A glutamate on a helix, next to a strand with an accessible backbone edge, marked the binding site on the heavy metal transport/detoxification protein from Thermincola. The structures and binding changes described here were predicted by a computational model, and none was observed in an experiment.

The target sequence was: MCECCANHAKKHEDHIHVQGVNCGHCVNAIEKALADMPGINGLEHLAEANQLKISFDARLVDVAKLTEIITGLGYNVA

The starting binder, a nanobody, was: QVQLVESGGGLVQAGGSLRLSCAASGRTDSINSMGWFRQAPGKEREFVAAISWSSGIAYYADSVKGRFTISRDNAKNTVYLQMNSLKPEDTAVYYCAALPRNYIISRTDEYYDYWGQGTQVTVSS

Backbone model:
């Protein structure tokens, strides 16, 4: 396997899943909390699982701190 | 299925302003957010700004925060990028892009399914 793309940005990407998300537009508090946070790459609603998938750059975002923000808003993280 | 058309690019002096527009047409009920990316010659395409279709919450790259403002007009299916205090390093082709409905927002170009043809912005010193 050739790693000629060793500088590929996605190799540092990690994810967490927020539970109990029954609709994608019901997460405005999470959006607001993360909008100014560097390293948050995206938010995807996984409708079949009732989850919000948060993608982030692990070099920039401490997962423990991200989890504290989400649980502080009243959500559970898997 | 979705067409995106950018306008408003051009040549401007450093410190000046431009306003970009991106009109969406076609199956616009299949998208959930729209945004702007830019690519300078010899550089990778980079995120500029995006706005969530339903919430109106805006997201910015650090390099443009405080200078650029993204907004939308729901009735026209159009997003705008107001670019103030322009610098020569803002010179690039600016692309409008749209996310399908399952993605609320993304700062990476990977999940954007729909792209415009691009509009050139040149900032001279």
């Amino acid at each position: 396997m050739c790693e000629c793309c060793a500088n590929h940005a996605k190799k540092h990407e990690d994810h967490i899943h927020v539970q109990g998300v029954n609709c994608g537009h019901c997460v405005n508090a999470i959006e607001k909390a993360l909008a100014d946070m560097p390293g948050i790459n995206g938010l995807e609603h996984l409708a079949e699982a009732n989850q919000l998938k948060i993608s982030f750059d692990a070099r920039l975002v401490d997962v423990a701190k991200l989890t504290e923000i989400i649980t502080g808003l009243g959500y559970n993280v898997a | 299925q979705v067409q995106l058309v950018e306008s408003g690019g051009g040549l401007v002096q450093a410190g000046g302003s431009l306003r970009l527009s991106c009109a969406a047409s076609g199956r616009t009920d299949s998208i959930n957010s729209m945004g702007w990316f830019r690519q300078a010659p010899g550089k990778e395409r980079e995120f500029v700004a995006a706005i969530s279709w339903s919430s109106g919450i805006a997201y910015y790259a650090d390099s443009v925060k405080g200078r650029f403002t993204i907004s939308r007009d729901n009735a026209k299916n159009t997003v705008y990028l107001q670019m103030n205090s322009l610098k020569p390093e803002d010179t690039a082709v600016y692309y409008c892009a749209a996310l399908p409905r399952n993605y609320i927002i993304s700062r990476t170009d990977e999940y954007y399914d729909y792209w415009g043809q691009g509009t050139q912005v040149t900032v001279s010193s």

Numbering runs sequentially along each chain. The glutamate, target E31, accepted hydrogen bonds from S55 and Y59 in the binder's CDR2 loop, while CDR3 paired backbone to backbone with target N41, L43 and H45.

Round 1 made the CDR3 substitutions I105Y and E110F. I105 had paired with target L43, and E110 had formed a salt bridge with target K10. With both applied, predicted binding was enhanced, and this variant became the current lead. Y105 kept the backbone bond and also covered target G42, while F110 met target H8. Either ring may have added useful packing.

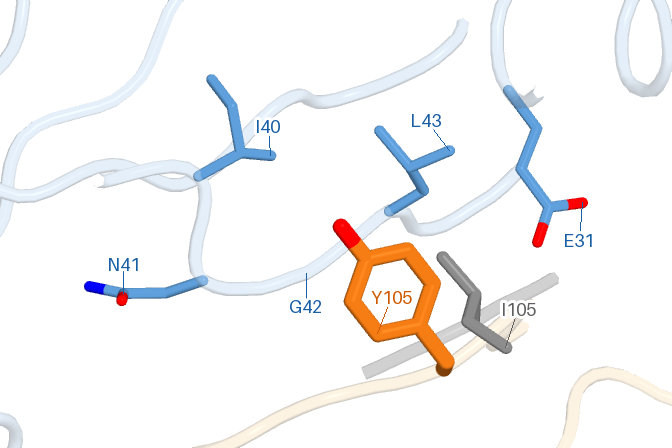
I105Y near target G42 and L43, with the old side chain gray, the new one orange and target residues blue. Here and below, any dashes link polar atoms that lie close in one sampled model; the text goes by what most predictions agree on, which may be fewer bonds.

Round 2 combined I57P and Y105F. I57 had rested on target E31, K32 and A35, and Y105 on G42 and L43. The pair seemed to diminish modelled affinity greatly and was dropped. F105 still lay along the strand, but P57 lost target A35 and binder Y59 stopped packing against E31. Proline may have distorted CDR2.

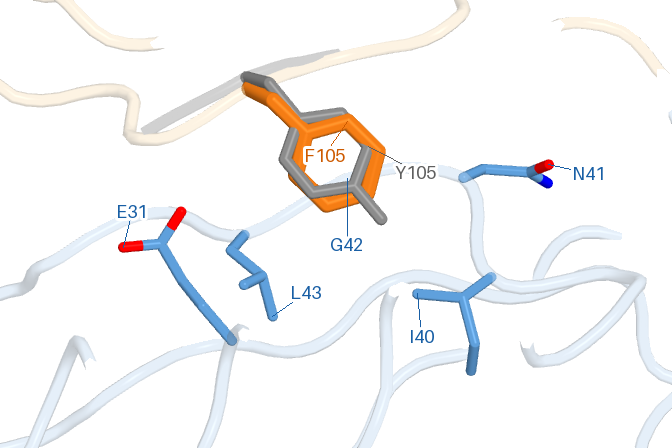
Y105F beside target I40, N41, G42 and L43.

Round 3 brought Y59R, Y103S, I104V and F110L. On the target, Y59 had hydrogen-bonded to E31 and Y103 to E44, while I104 had touched V27 and L43, and F110 had touched H8. Given these substitutions, the model expected sharply diminished binding. V104 kept its backbone pairing, but both tyrosine hydrogen bonds and the H8 contact disappeared, plausibly loosening both loops.

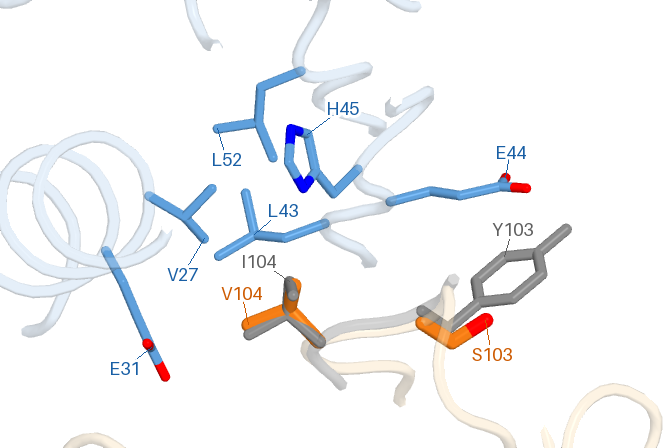
I104V and Y103S among target V27, E31, L43 and E44.

Round 4 tried S54L and Y105V. S54 had grazed target N28 and E31, while Y105 had covered G42 and L43. The variant behaved in the model as a badly compromised binder. L54 found no lasting partner and V105 lost G42, suggesting that a smaller side chain covered the strand less well.

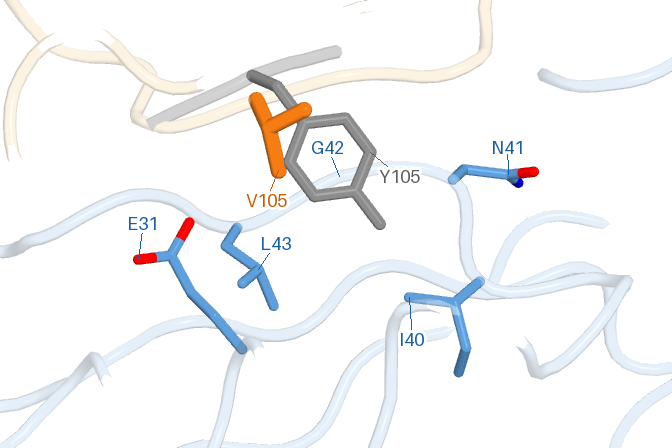
Y105V beside target G42 and L43.

Round 5 introduced S52Y, Y59L, Y105R and S106E. S52 and Y59 had hydrogen-bonded to target E31, Y105 had lain on the strand, and S106 had brushed target N41 and G42. The set weakened predicted binding severely. No reliable complex emerged, so disrupted bonding to E31 was only a possible cause.

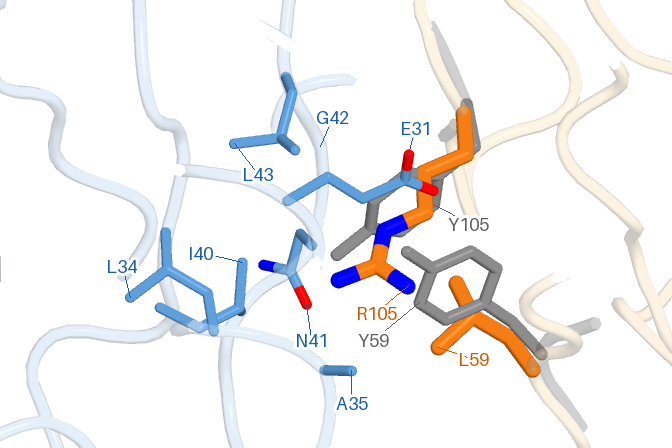
Y105R and Y59L with target E31, A35, G42 and L43.

Round 6 paired Y59F with Y103G, replacing tyrosines that had packed against and hydrogen-bonded to target E31 and E44, respectively. With both applied, computed binding was greatly reduced, and the binder could not be placed with confidence. Phenylalanine lacks the bonding hydroxyl and glycine the whole side chain, so either loss might have mattered.

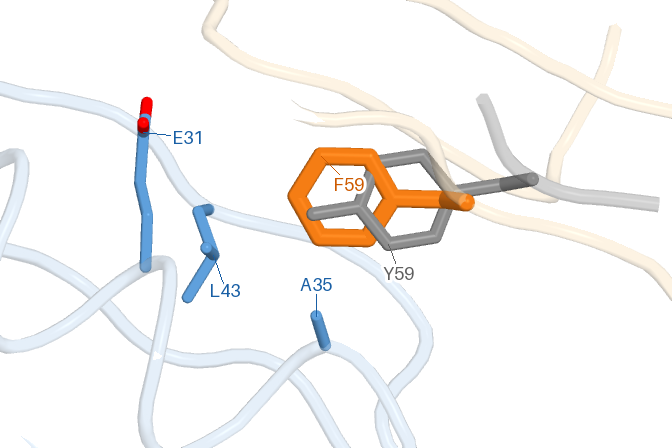
Y59F near target E31, A35 and L43.

Round 7 tested S52H and F110K, where S52 had bonded to target E31 and F110 had leaned on H8. The pair seemed to diminish predicted affinity, so the round 1 design remained the current lead. H52 still bonded to E31, but K110 had no stable partner and binder Y105 lost its packing on target L43. The larger histidine may have shifted the fit.

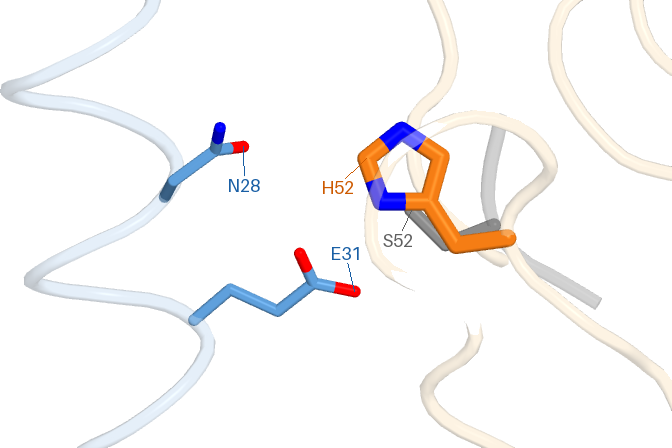
S52H beside target N28 and E31.

Round 8 made I57V and N102G. I57 had touched target E31, K32 and A35, and N102 had paired with the backbone of H45. Given these substitutions, the model expected improved binding, and the variant became the current lead. V57 kept E31 and K32, G102 kept the backbone bond, and binder Y105 gained contact with target I40 and N41. Smaller side chains perhaps let CDR3 settle along the strand.

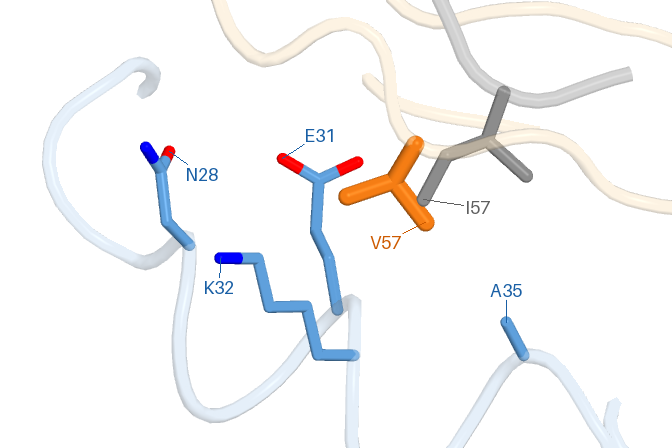
I57V against target E31, K32 and A35.

Round 9 combined A58D and F110Y. A58 had only skimmed target A35, and F110 had rested on H8. The variant behaved as a much poorer binder in the prediction. Without a trustworthy bound structure, contacts could not explain why.

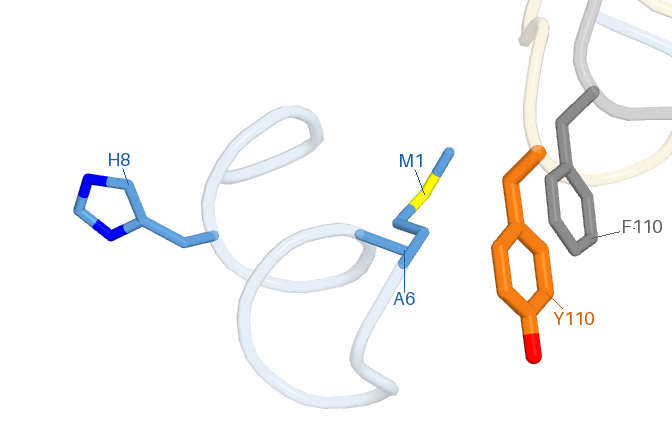
F110Y near target M1, A6 and H8.

Round 10 joined Y59I to F110Y, altering residues that had engaged target E31 and A35, and H8, respectively. The pair markedly weakened modelled binding and left the binder's placement uncertain. Isoleucine cannot supply the tyrosine's hydrogen bond, though F110Y, shared with the previous round, was also suspect.

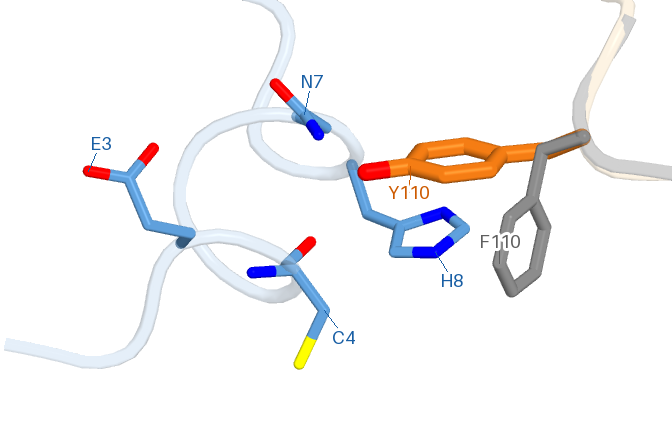
F110Y, laid onto the earlier design's pose, near target E3, C4, N7 and H8.

Round 11 tried S55Y and G102L. S55 had touched target N28 and bonded to E31, while G102 had paired with H45. With both applied, predicted binding fell steeply. L102 preserved the pairing, but Y55 lay against target G24, H25 and N28 without bonding to E31. Extra packing apparently could not replace that polar contact.

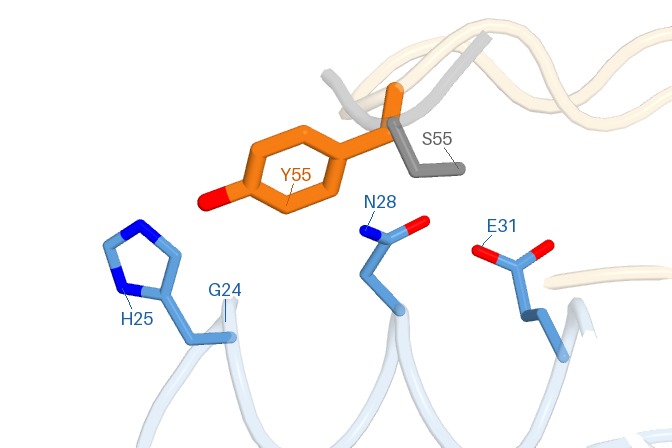
S55Y among target G24, H25, N28 and E31.

Round 12 introduced S52K and T108S, at positions then in only glancing contact with target E31 and K10, respectively. The pair seemed to diminish computed affinity drastically, and no dependable complex was found. Although lysine complements glutamate in charge, it may have been too long for this spot.

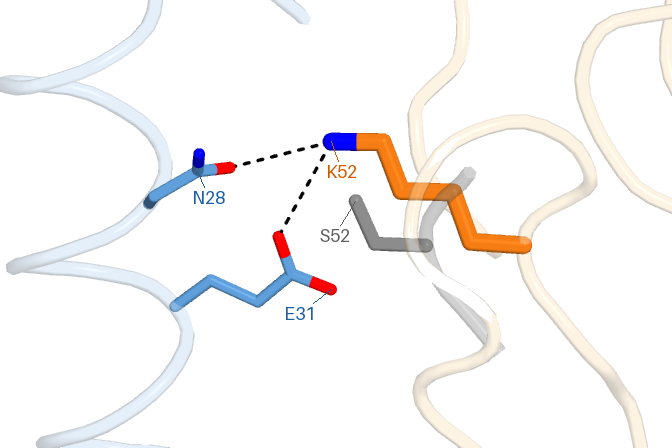
S52K near target N28 and E31.

Round 13 tested V57L and S106G. V57 had sat on target E31 and K32, and S106 had scarcely reached N41 and G42. Given these substitutions, the model expected far weaker binding. Both positions kept their partners, but binder I104 lost target E31 and binder Y105 lost target I40. New hydrogen bonds appeared elsewhere, so the contacts offered no clear explanation.

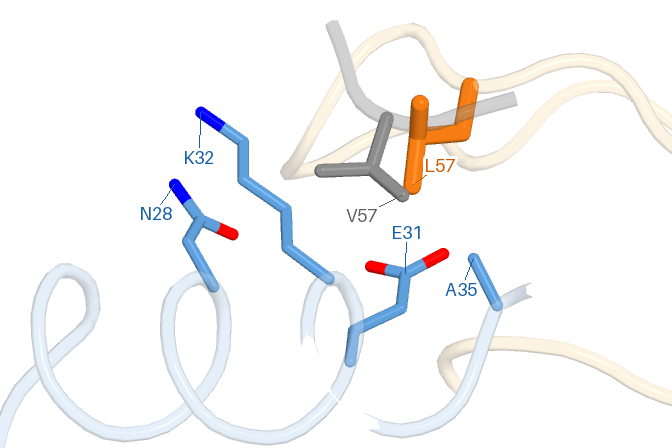
V57L against target E31 and K32.

Round 14 paired V57R with Y105H. V57 had touched target E31 and K32, and Y105 had spanned I40 through L43. The variant behaved in the model as a heavily compromised binder, leaving the round 8 design as the current lead. R57 moved to target A35, which binder Y59 no longer touched, and H105 lost I40 and N41. Both helix and strand were probably less well covered.

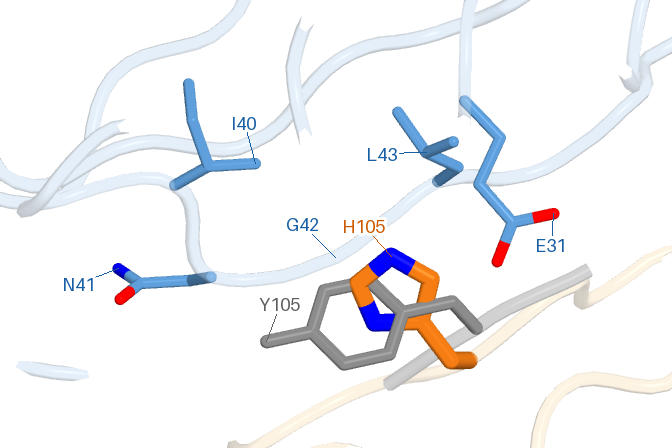
Y105H beside target I40, N41, G42 and L43.

Round 15 brought W53L, Y103R, Y105F and F110E. W53 had lacked a steady partner, while Y103 had touched target E44, Y105 the stretch from I40 to L43, and F110 target H8. Together they strengthened predicted binding and were carried forward. R103 formed a salt bridge with E44, F105 covered N41 through L43, and neither L53 nor E110 held a lasting contact. The charge pair was a plausible contributor, though no variant isolated it.

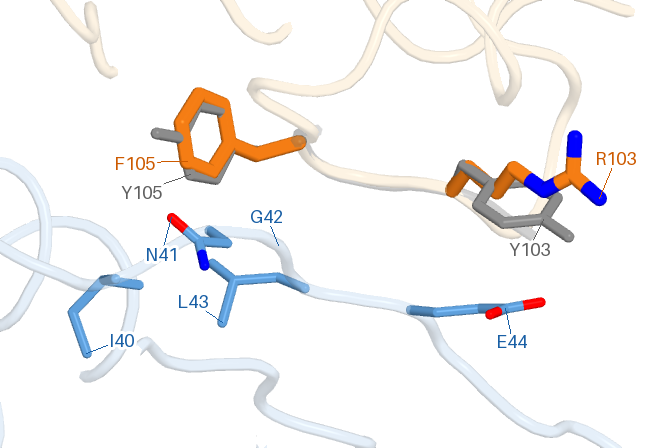
Y105F and Y103R along target I40 through E44.

Round 16 made S52T and G102F. S52 had lightly touched target E31, and G102 had paired with H45. With both applied, predicted binding was reduced, and neither was kept. T52 bonded to E31 and F102 added packing on target E44, but binder Y59 lost target L43. The added bulk may have disturbed the fit despite the new contacts.

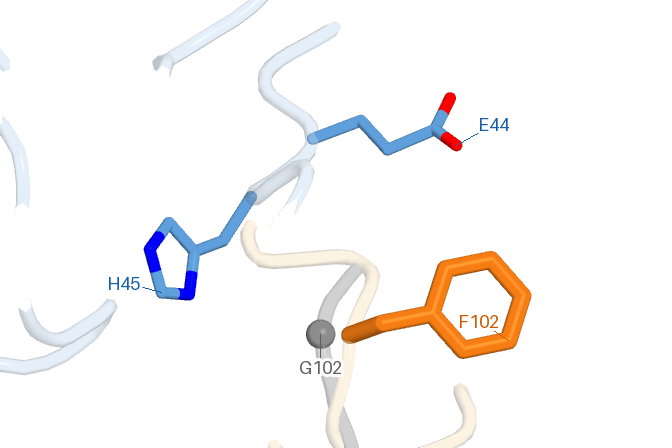
G102F beside target E44 and H45.

The best design overall came from round 15 and was predicted to bind far better than the start. It carried W53L, I57V, N102G, Y103R and I105F, with position 110 back at glutamate, and its interface was modelled with confidence.

Its sequence was: QVQLVESGGGLVQAGGSLRLSCAASGRTDSINSMGWFRQAPGKEREFVAAISLSSGVAYYADSVKGRFTISRDNAKNTVYLQMNSLKPEDTAVYYCAALPRGRIFSRTDEYYDYWGQGTQVTVSS

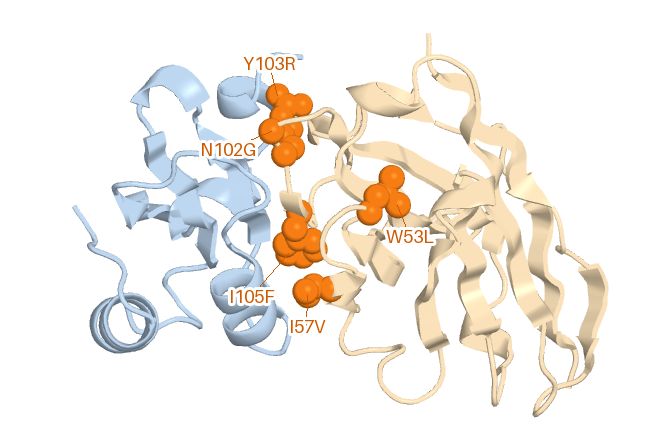
The final complex, with the target pale blue, the binder pale orange and side chains that differ from the start as orange spheres.

The predictions favored a binder that held helix and strand together. At the helix, that meant hydroxyls on binder S55 and Y59 bonding to target E31, with a compact valine at 57 against E31 and K32. Along the strand, it meant backbone pairing from binder G102, I104, F105 and R107 to target H45, L43 and N41. The preferred residues there were glycine at 102, a positive arginine at 103 facing target E44, a hydrophobic isoleucine at 104, and phenylalanine or tyrosine at 105 over target G42.

The predictions disfavored variants that replaced Y59, enlarged S52, S55 or G102, put proline, leucine or arginine at 57, or put valine, arginine or histidine at 105. Because substitutions always came in groups, these were tendencies rather than effects established for single residues.